# Substitutions in a nanobody against a Flavobacteriia MerR family regulator

The target, a MerR family transcriptional regulator from Flavobacteriia, or possibly one domain of it: MKKPTVISIQQFCTHYDIPPSFIESLSDFDIIEIIVDDQKYIDVNQITIIEKMIRLHYDLNVNFEGLDVILNLLSRIENLQNEINSLHNKLDFHNHNLLT

The starting nanobody: QVQLVESGGGLVQAGGSLTLSCVASGRISRNYTFGWFRQAPGKEREFVAAIVWGDGYTNYADSVKGRFTISRDDAKNTVYLQMNSLKPEETAVYYCAARFSLIGTSDPDEYSYWGQGTQVTVSS

Predicted starting complex, target first:
Amino acid sequence: MKKPTVISIQQFCTHYDIPPSFIESLSDFDIIEIIVDDQKYIDVNQITIIEKMIRLHYDLNVNFEGLDVILNLLSRIENLQNEINSLHNKLDFHNHNLLT
Amino acid sequence: QVQLVESGGGLVQAGGSLTLSCVASGRISRNYTFGWFRQAPGKEREFVAAIVWGDGYTNYADSVKGRFTISRDDAKNTVYLQMNSLKPEETAVYYCAARFSLIGTSDPDEYSYWGQGTQVTVSS
């Protein structure tokens, strides 16, 4: 089992000067995962997406329903990009086999 | 936080079929991706298939496309791998894995939760 690197919600929210209720709301909309142990933590691999959600919510007034839609759209774009890259790798492999 | 238990492995003749199950417990949400990986003796874990829980978006390794189907049952919190036309080289321990992401990946290091594995043996 891989041990994640985590930060407590209290530490995170103090650093970014945001209310803990914002993190709880992200979790309620399934935008992030909260890890519950002796207290509540987030995996540091989620910091980049949370920073984006902070900007969208506080700077651009996107509500949580909108944050959820944006996350889904960005993830679909990444899935398509990954498929494009995979297809390019297959073409390179086939071209190598044809030349040899 | 998610716990995964695989079942359904066993011995099957080449060309046969087998269905693996992965029961998830804990909080399952639409933003989890579940994957199947396999590991033959002396080899690294190999990606087989992944499914996004919420929308059912699937990815398959090229070696299994058209023969294997990944699916899920919301009511049972269960992910399935239907394996058809099995080959002897597909003998391996099959692992269920999960990550909190809408993006399926073939990199096992990106998955945070793992089951114990179930043995599949394909005889010639």
């Amino acid at each position: 089992m891989k041990k994640p690197t985590v930060i407590s919600i209290q530490q995170f929210c103090t650093h970014y000067d945001i209310p803990p209720s914002f993190i709880e709301s992200l979790s309620d909309f399934d935008i992030i995962e909260i890890i519950v142990d002796d207290q509540k933590y987030i995996d540091v691999n989620q910091i980049t997406i949370i920073e984006k959600m902070i900007r969208l919510h506080y700077d651009l007034n996107v509500n949580f329903e909108g944050l959820d839609v944006i996350l889904n759209l960005l993830s679909r774009i990444e899935n398509l990009q990954n498929e494009i890259n995979s297809l390019h790798n297959k073409l390179d492999f086939h071209n190598h086999n044809l030349l040899t | 936080q998610v716990q995964l238990v695989e079942s359904g492995g066993g011995l099957v003749q080449a060309g046969g079929s087998l269905t693996l199950s992965c029961v998830a417990s804990g909080r399952i949400s639409r933003n989890y991706t579940f994957g199947w990986f396999r590991q033959a003796p002396g080899k690294e874990r190999e990606f087989v298939a992944a499914i996004v829980w919420g929308d059912g978006y699937t990815n398959y390794a090229d070696s299994v496309k058209g023969r294997f189907t990944i699916s899920r049952d919301d009511a049972k919190n269960t992910v399935y791998l239907q394996m058809n036309s099995l080959k002897p080289e597909e003998t391996a321990v099959y692992y269920c894995a999960a990550r909190f992401s809408l993006i399926g990946t073939s990199d096992p290091d990106e998955y945070s939760y793992w089951g114990q594995g179930t043995q599949v043996t394909v005889s010639s």

The site combines an acidic target loop, D30 to V36, with a helical surface from D68 to K90. The nanobody's Q1, CDR1, F100 and Y113 meet the loop, while CDR2, L102 and I103 lie along the helical surface. Numbering is sequential along each chain, not by an antibody scheme. All structures and effects here are computed predictions, and real binding may differ.

## 1. D55Q/F100N

D55Q/F100N is predicted to weaken binding relative to the starting design, our current lead. In CDR2, D55 forms a salt bridge with target R76, and in CDR3, F100 lies across target D30 to E33. The mutant gives up both the charge and the ring and cannot be placed reliably, so either loss could be responsible.

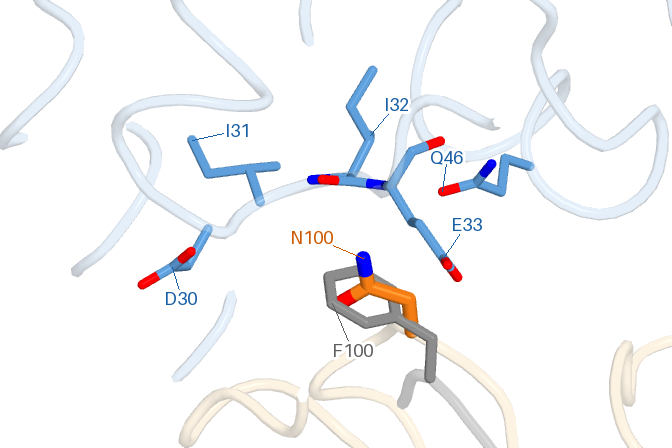
F100N beside target D30 to E33 and Q46, with the old side chain gray, the new one orange and target residues blue. Here and below, any dashes link polar atoms that lie close in one sampled model; the text goes by what most predictions agree on, which may be fewer bonds.

## 2. Y57H/F100N/G104L/Y113R

Y57H/F100N/G104L/Y113R also lowers predicted affinity, with no dependable binding mode. It replaces Y57, which rests on target N79, and both F100 and Y113, which cover target E33, while adding bulk near N79 at 104. F100N recurs, making the lost ring a suspect, though it is never isolated.

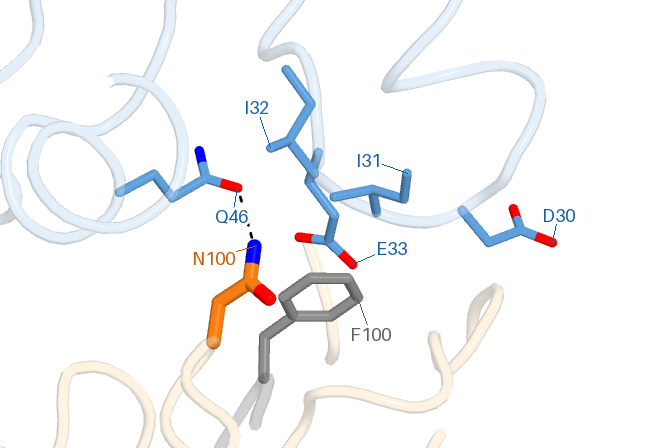
F100N with target D30 to E33 and Q46.

## 3. Y32D/Y57H

With Y32D/Y57H, binding is predicted to weaken, and the placement is again uncertain. Y32 in CDR1 hydrogen-bonds to target E33, which an aspartate would plausibly repel. Histidine at 57 also offers target N79 a smaller ring.

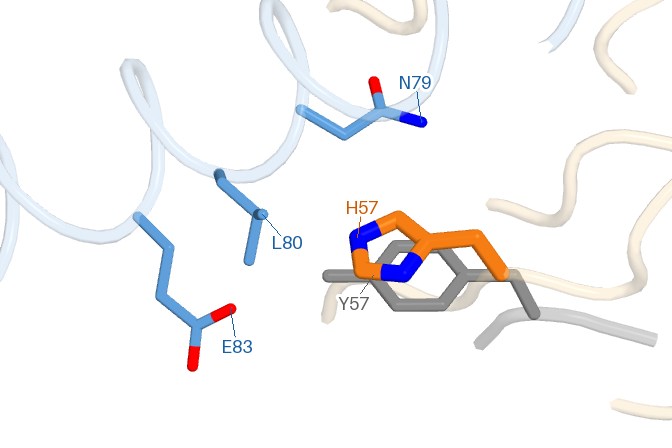
Y57H with target N79, L80 and E83.

## 4. I103V

I103V is predicted to strengthen binding and becomes the current lead. Valine keeps isoleucine's packing on target S75 and E78 and adds N79, while the neighbouring G104 gains a backbone hydrogen bond to N79. The shorter side chain probably lets CDR3 settle closer to the helix.

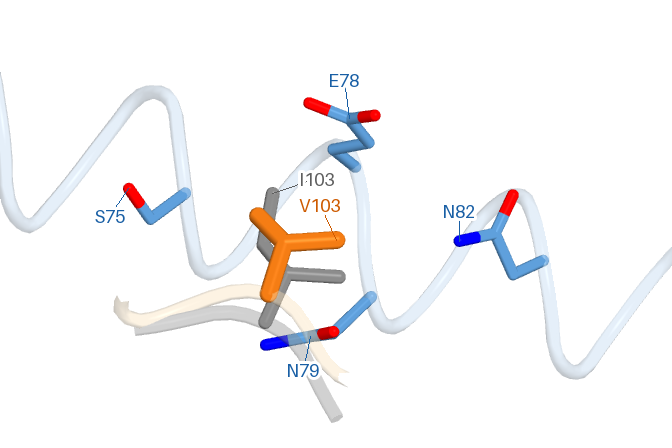
I103V with target S75, E78, N79 and N82.

## 5. V52Y/F100V/L102Q/G104D

Predicted binding falls sharply for V52Y/F100V/L102Q/G104D, which finds no convincing position on the target. It enlarges a CDR2 residue with no stable contact, removes the ring at 100, makes the leucine on target N72 and S75 polar, and puts a charge by N79. The effects cannot be separated.

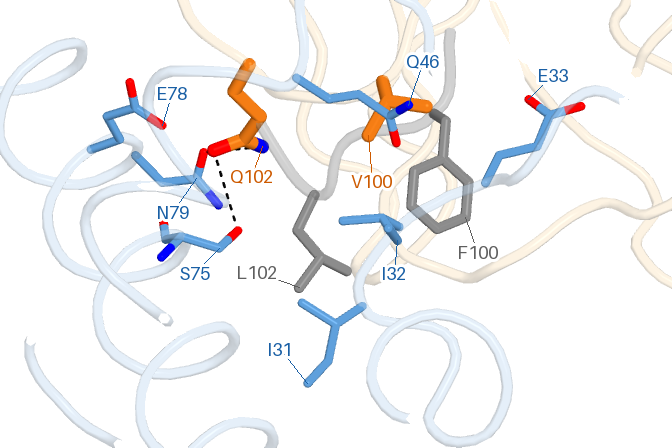
F100V and L102Q with target I31 to E33, Q46, S75, E78 and N79.

## 6. Y57I/S112K

Y57I/S112K is expected to bind more weakly than the current lead. K112 in CDR3 gains salt bridges to target E33 and D43, where serine only grazed D43. But isoleucine loses Y57's packing on target N79 and its hydrogen bond to E83, and G104's bond to N79 goes too. The new charge pairs apparently fail to repay the losses along the helix.

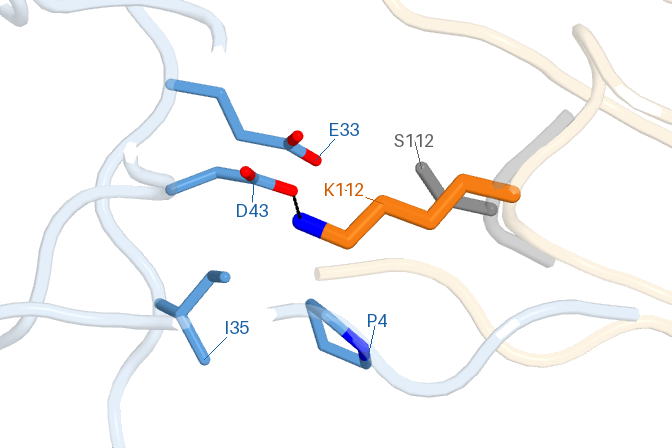
S112K with target P4, E33, I35 and D43.

## 7. N31R/F100Y

N31R/F100Y strengthens predicted binding, and both substitutions are carried forward. In CDR1, R31 keeps asparagine's hydrogen bond to the target D30 backbone and reaches further, forming a salt bridge with D68 and a hydrogen bond to N72. Y100 keeps most of phenylalanine's packing and adds its own bond to the D30 backbone. Either could drive the gain, which comes even though G104 releases target N79.

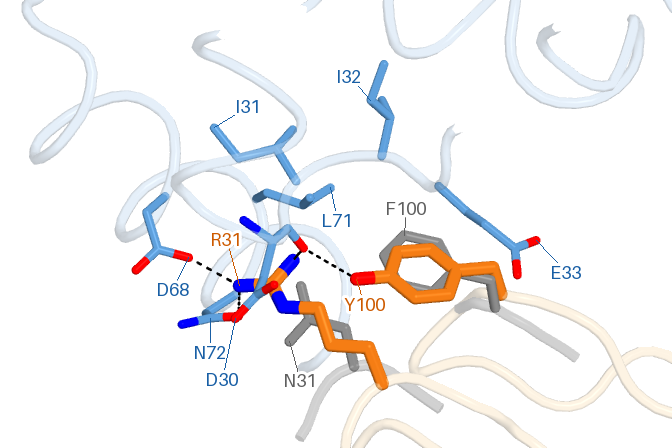
N31R and F100Y with target D30 to E33, D68, L71 and N72.

## 8. Y32N/G104T

Y32N/G104T is predicted to strengthen binding further and takes over as the current lead. Glycine only brushed target N79, whereas T104 hydrogen-bonds to it through both backbone and side chain. Elsewhere, R31 packs on target L71 and framework D62 pairs with target K90. N32 loses tyrosine's hold on target E33, so that contact appears dispensable here.

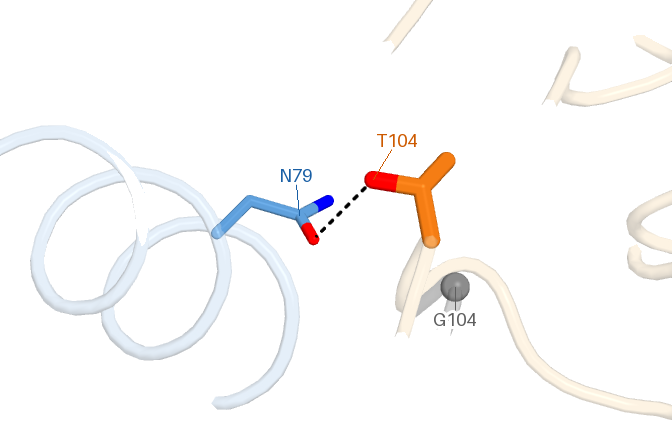
G104T with target N79.

## 9. R30H/Y57Q

R30H/Y57Q leaves predicted binding about the same and is not adopted. H30 trades the salt bridge with target D68 for packing on target D30, and Q57 scarcely reaches N79. The contacts do not explain this tolerance, although R31's own pairing with D68 may cushion the loss.

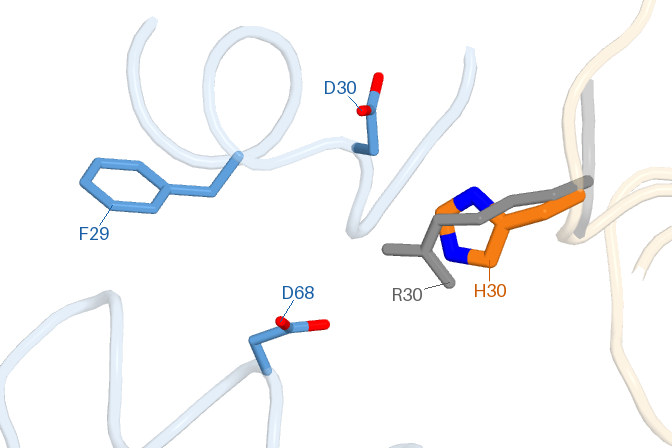
R30H with target F29, D30 and D68.

## 10. Y113I

Y113I alone is predicted to weaken binding greatly. At the end of CDR3, tyrosine packs on and hydrogen-bonds to target E33, and isoleucine does neither. The nanobody's Q1 also loses target E33, I35 and V36, and new contacts with R76 and I32 do not compensate. Y113 seems to secure this whole edge of the interface.

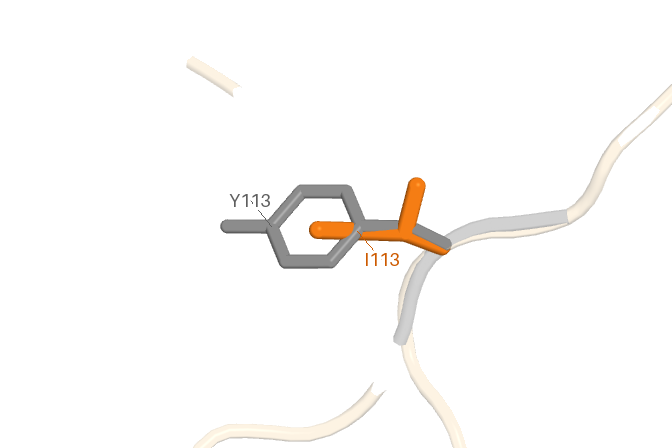
Y113I, with the old binder superposed on the new pose and no target residue near enough to draw.

## 11. S29P/R31P/L102T/T104E

For S29P/R31P/L102T/T104E, the prediction is much weaker binding, with no reliable arrangement. The prolines may distort CDR1, and P31 cannot reproduce arginine's bridge to target D68. In CDR3, T102 offers target N72 and S75 less surface, and E104 replaces the hydroxyl that bonded to N79.

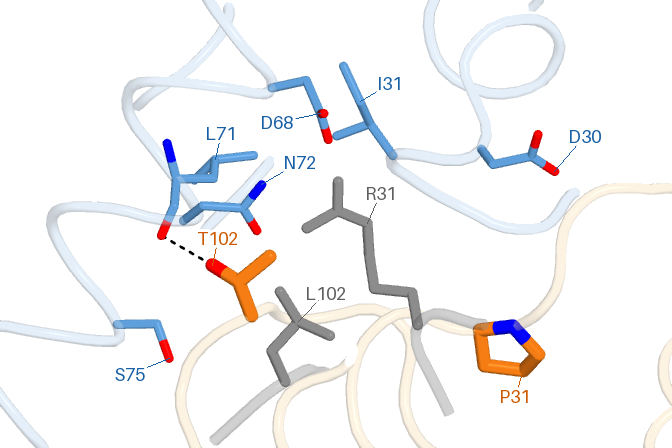
R31P and L102T with target D30, I31, D68, L71, N72 and S75.

## 12. R27I/Y57R/L102F/V103L

R27I/Y57R/L102F/V103L is predicted to weaken binding markedly, and the nanobody docks differently. F102 moves to target F29, F64, E65 and D68, and L103 to E65, abandoning the patch around S75. Neither I27 in CDR1 nor R57 holds a contact. The larger CDR3 side chains may not fit the original site.

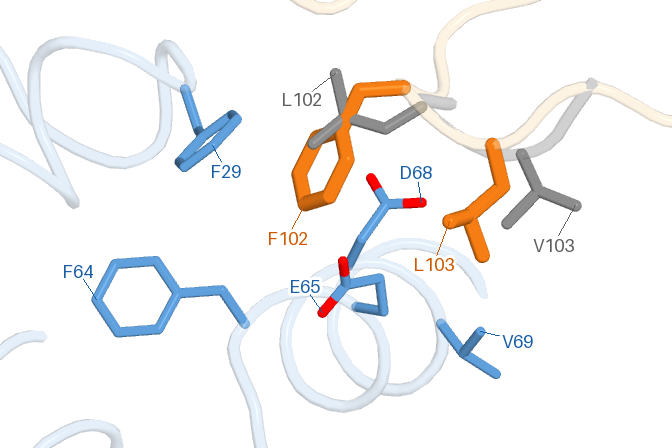
L102F and V103L with target F29, F64, E65, D68 and V69, the old binder superposed on the new pose.

## 13. S29T/R31S

S29T/R31S brings a large drop in predicted affinity and leaves the binding mode unresolved. S29 hardly touches target D30, so the likelier cause is position 31. Serine has neither the charge to pair with target D68 nor the length to pack on I31 and L71.

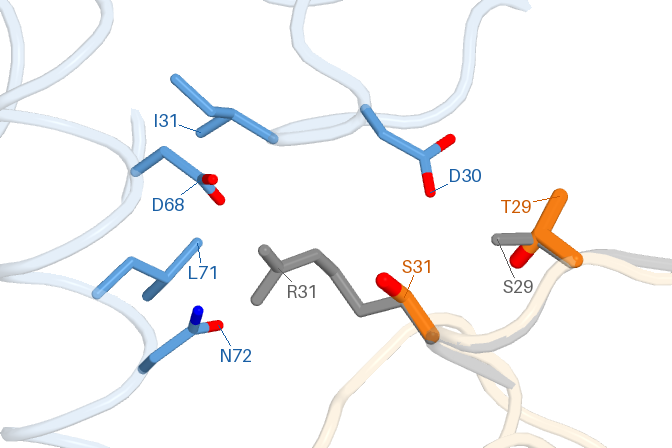
S29T and R31S, superposed on the earlier design's pose, with target D30, I31, D68, L71 and N72.

## 14. N32Y/G54N/Y57W/L102D

N32Y/G54N/Y57W/L102D is predicted to strengthen binding, and this mutant is now the current lead. The restored Y32 hydrogen-bonds to target E33, the broader W57 covers L80 as well as N79, and N54 in CDR2 just grazes N72. D102 sheds leucine's packing but keeps the backbone bond to N79.

Elsewhere, D55 pairs with target R76 and Y100 bonds to the I32 backbone, while R31 loses its bond to N72 and T104 its side-chain bond to N79. No single substitution can take the credit.

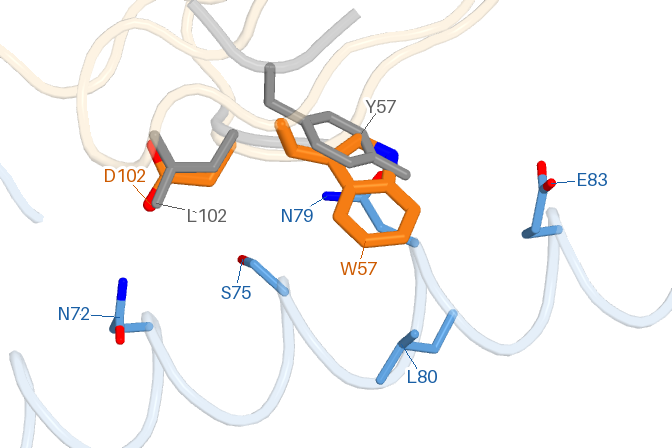
Y57W and L102D with target N72, S75, N79, L80 and E83.

## 15. W57Y/D102L/V103I/T104V

Binding is predicted to weaken substantially with W57Y/D102L/V103I/T104V. Locally it looks reasonable: Y57 loses target L80 but gains R76 and E83, L102 packs on L71, N72 and S75, and 103 and 104 keep their contacts. At the far edge, however, Q1 loses target E33, I35 and V36. Bulkier packing on the helix might tilt the nanobody, but the contacts do not fully account for so large a drop.

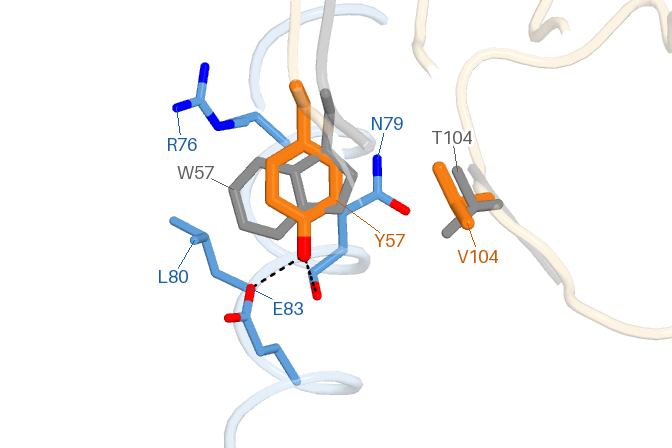
W57Y and T104V with target R76, N79, L80 and E83.

## 16. R31K

R31K, though conservative, is predicted to weaken binding severely. Lysine retains the salt bridge to target D68 but loses the hydrogen bond to the D30 backbone and the packing on I31 and L71. The neighbouring R30 also lets go of target F29 and D68. Charge alone is evidently insufficient, and arginine's flat guanidinium, with its several hydrogen-bond donors, probably organizes this part of CDR1.

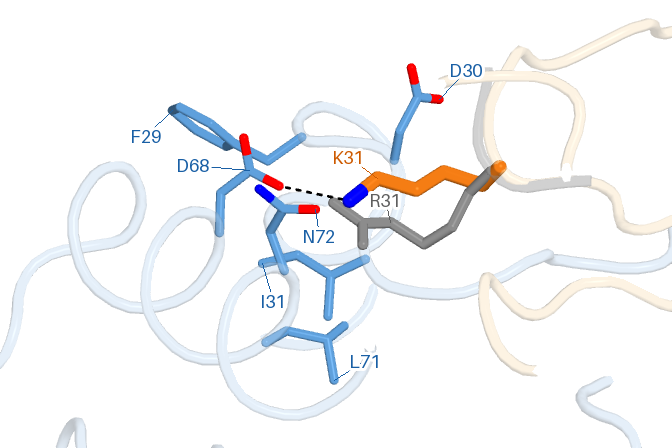
R31K with target F29, D30, I31, D68, L71 and N72.

## 17. R31G/Y100R

R31G/Y100R is expected to bind far more weakly, and no credible complex emerges. Glycine strips away the side chain linking the target loop to D68 and L71. R100 suits the loop's charge, but is unlikely to replace tyrosine's packing and its bonds to the D30 and I32 backbone.

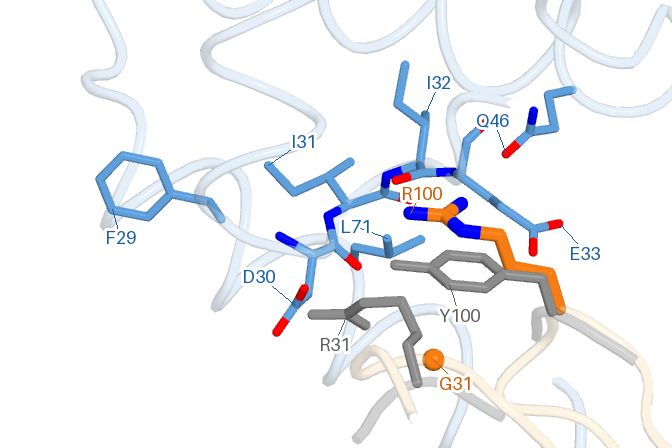
R31G and Y100R, superposed on the earlier design's pose, with target F29 to E33, Q46 and L71.

## What this target favors

The best design is mutant 14: QVQLVESGGGLVQAGGSLTLSCVASGRISRRYTFGWFRQAPGKEREFVAAIVWNDGWTNYADSVKGRFTISRDDAKNTVYLQMNSLKPEETAVYYCAARYSDVTTSDPDEYSYWGQGTQVTVSS

It carries N31R/G54N/Y57W/F100Y/L102D/I103V/G104T, has a confidently modelled interface, and is predicted to bind far more strongly than the start.

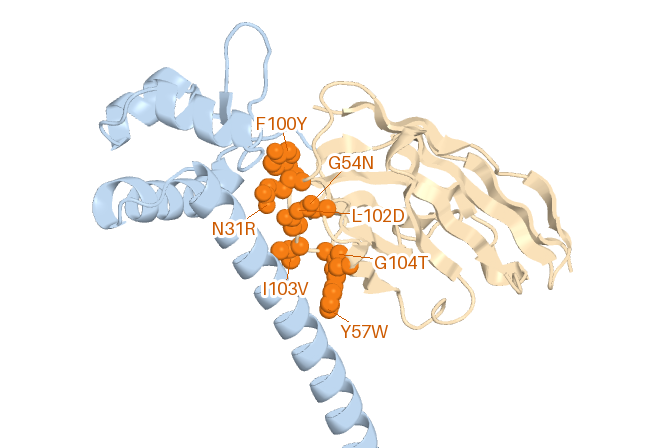
The final complex, target pale blue and nanobody pale orange, with side chains that differ from the start as orange spheres.

At the target's acidic loop, the predictions favor arginine at nanobody position 31, spanning target D30, D68 and L71, and tyrosine at 113, holding E33. Single substitutions support both. They also favor an aromatic ring at 100, with tyrosine able to bond to the loop backbone, and designs that keep Q1 against target E33 to V36. Positions 30 and 32 appear more forgiving.

Along the helix, they favor a compact valine at 103 and backbone hydrogen bonds from 102 and 104 to target N79. Aspartate at 102, threonine at 104 and tryptophan at 57 belong to the best combination, with D55 facing target R76, but their separate contributions are unknown.

The predictions argue against replacing R31, even with lysine, removing the rings at 100 or 113, or enlarging 102 and 103 together. Adding positive charge is no guarantee of tighter predicted binding, as this acidic site seems to reward shape and hydrogen bonding at least as much.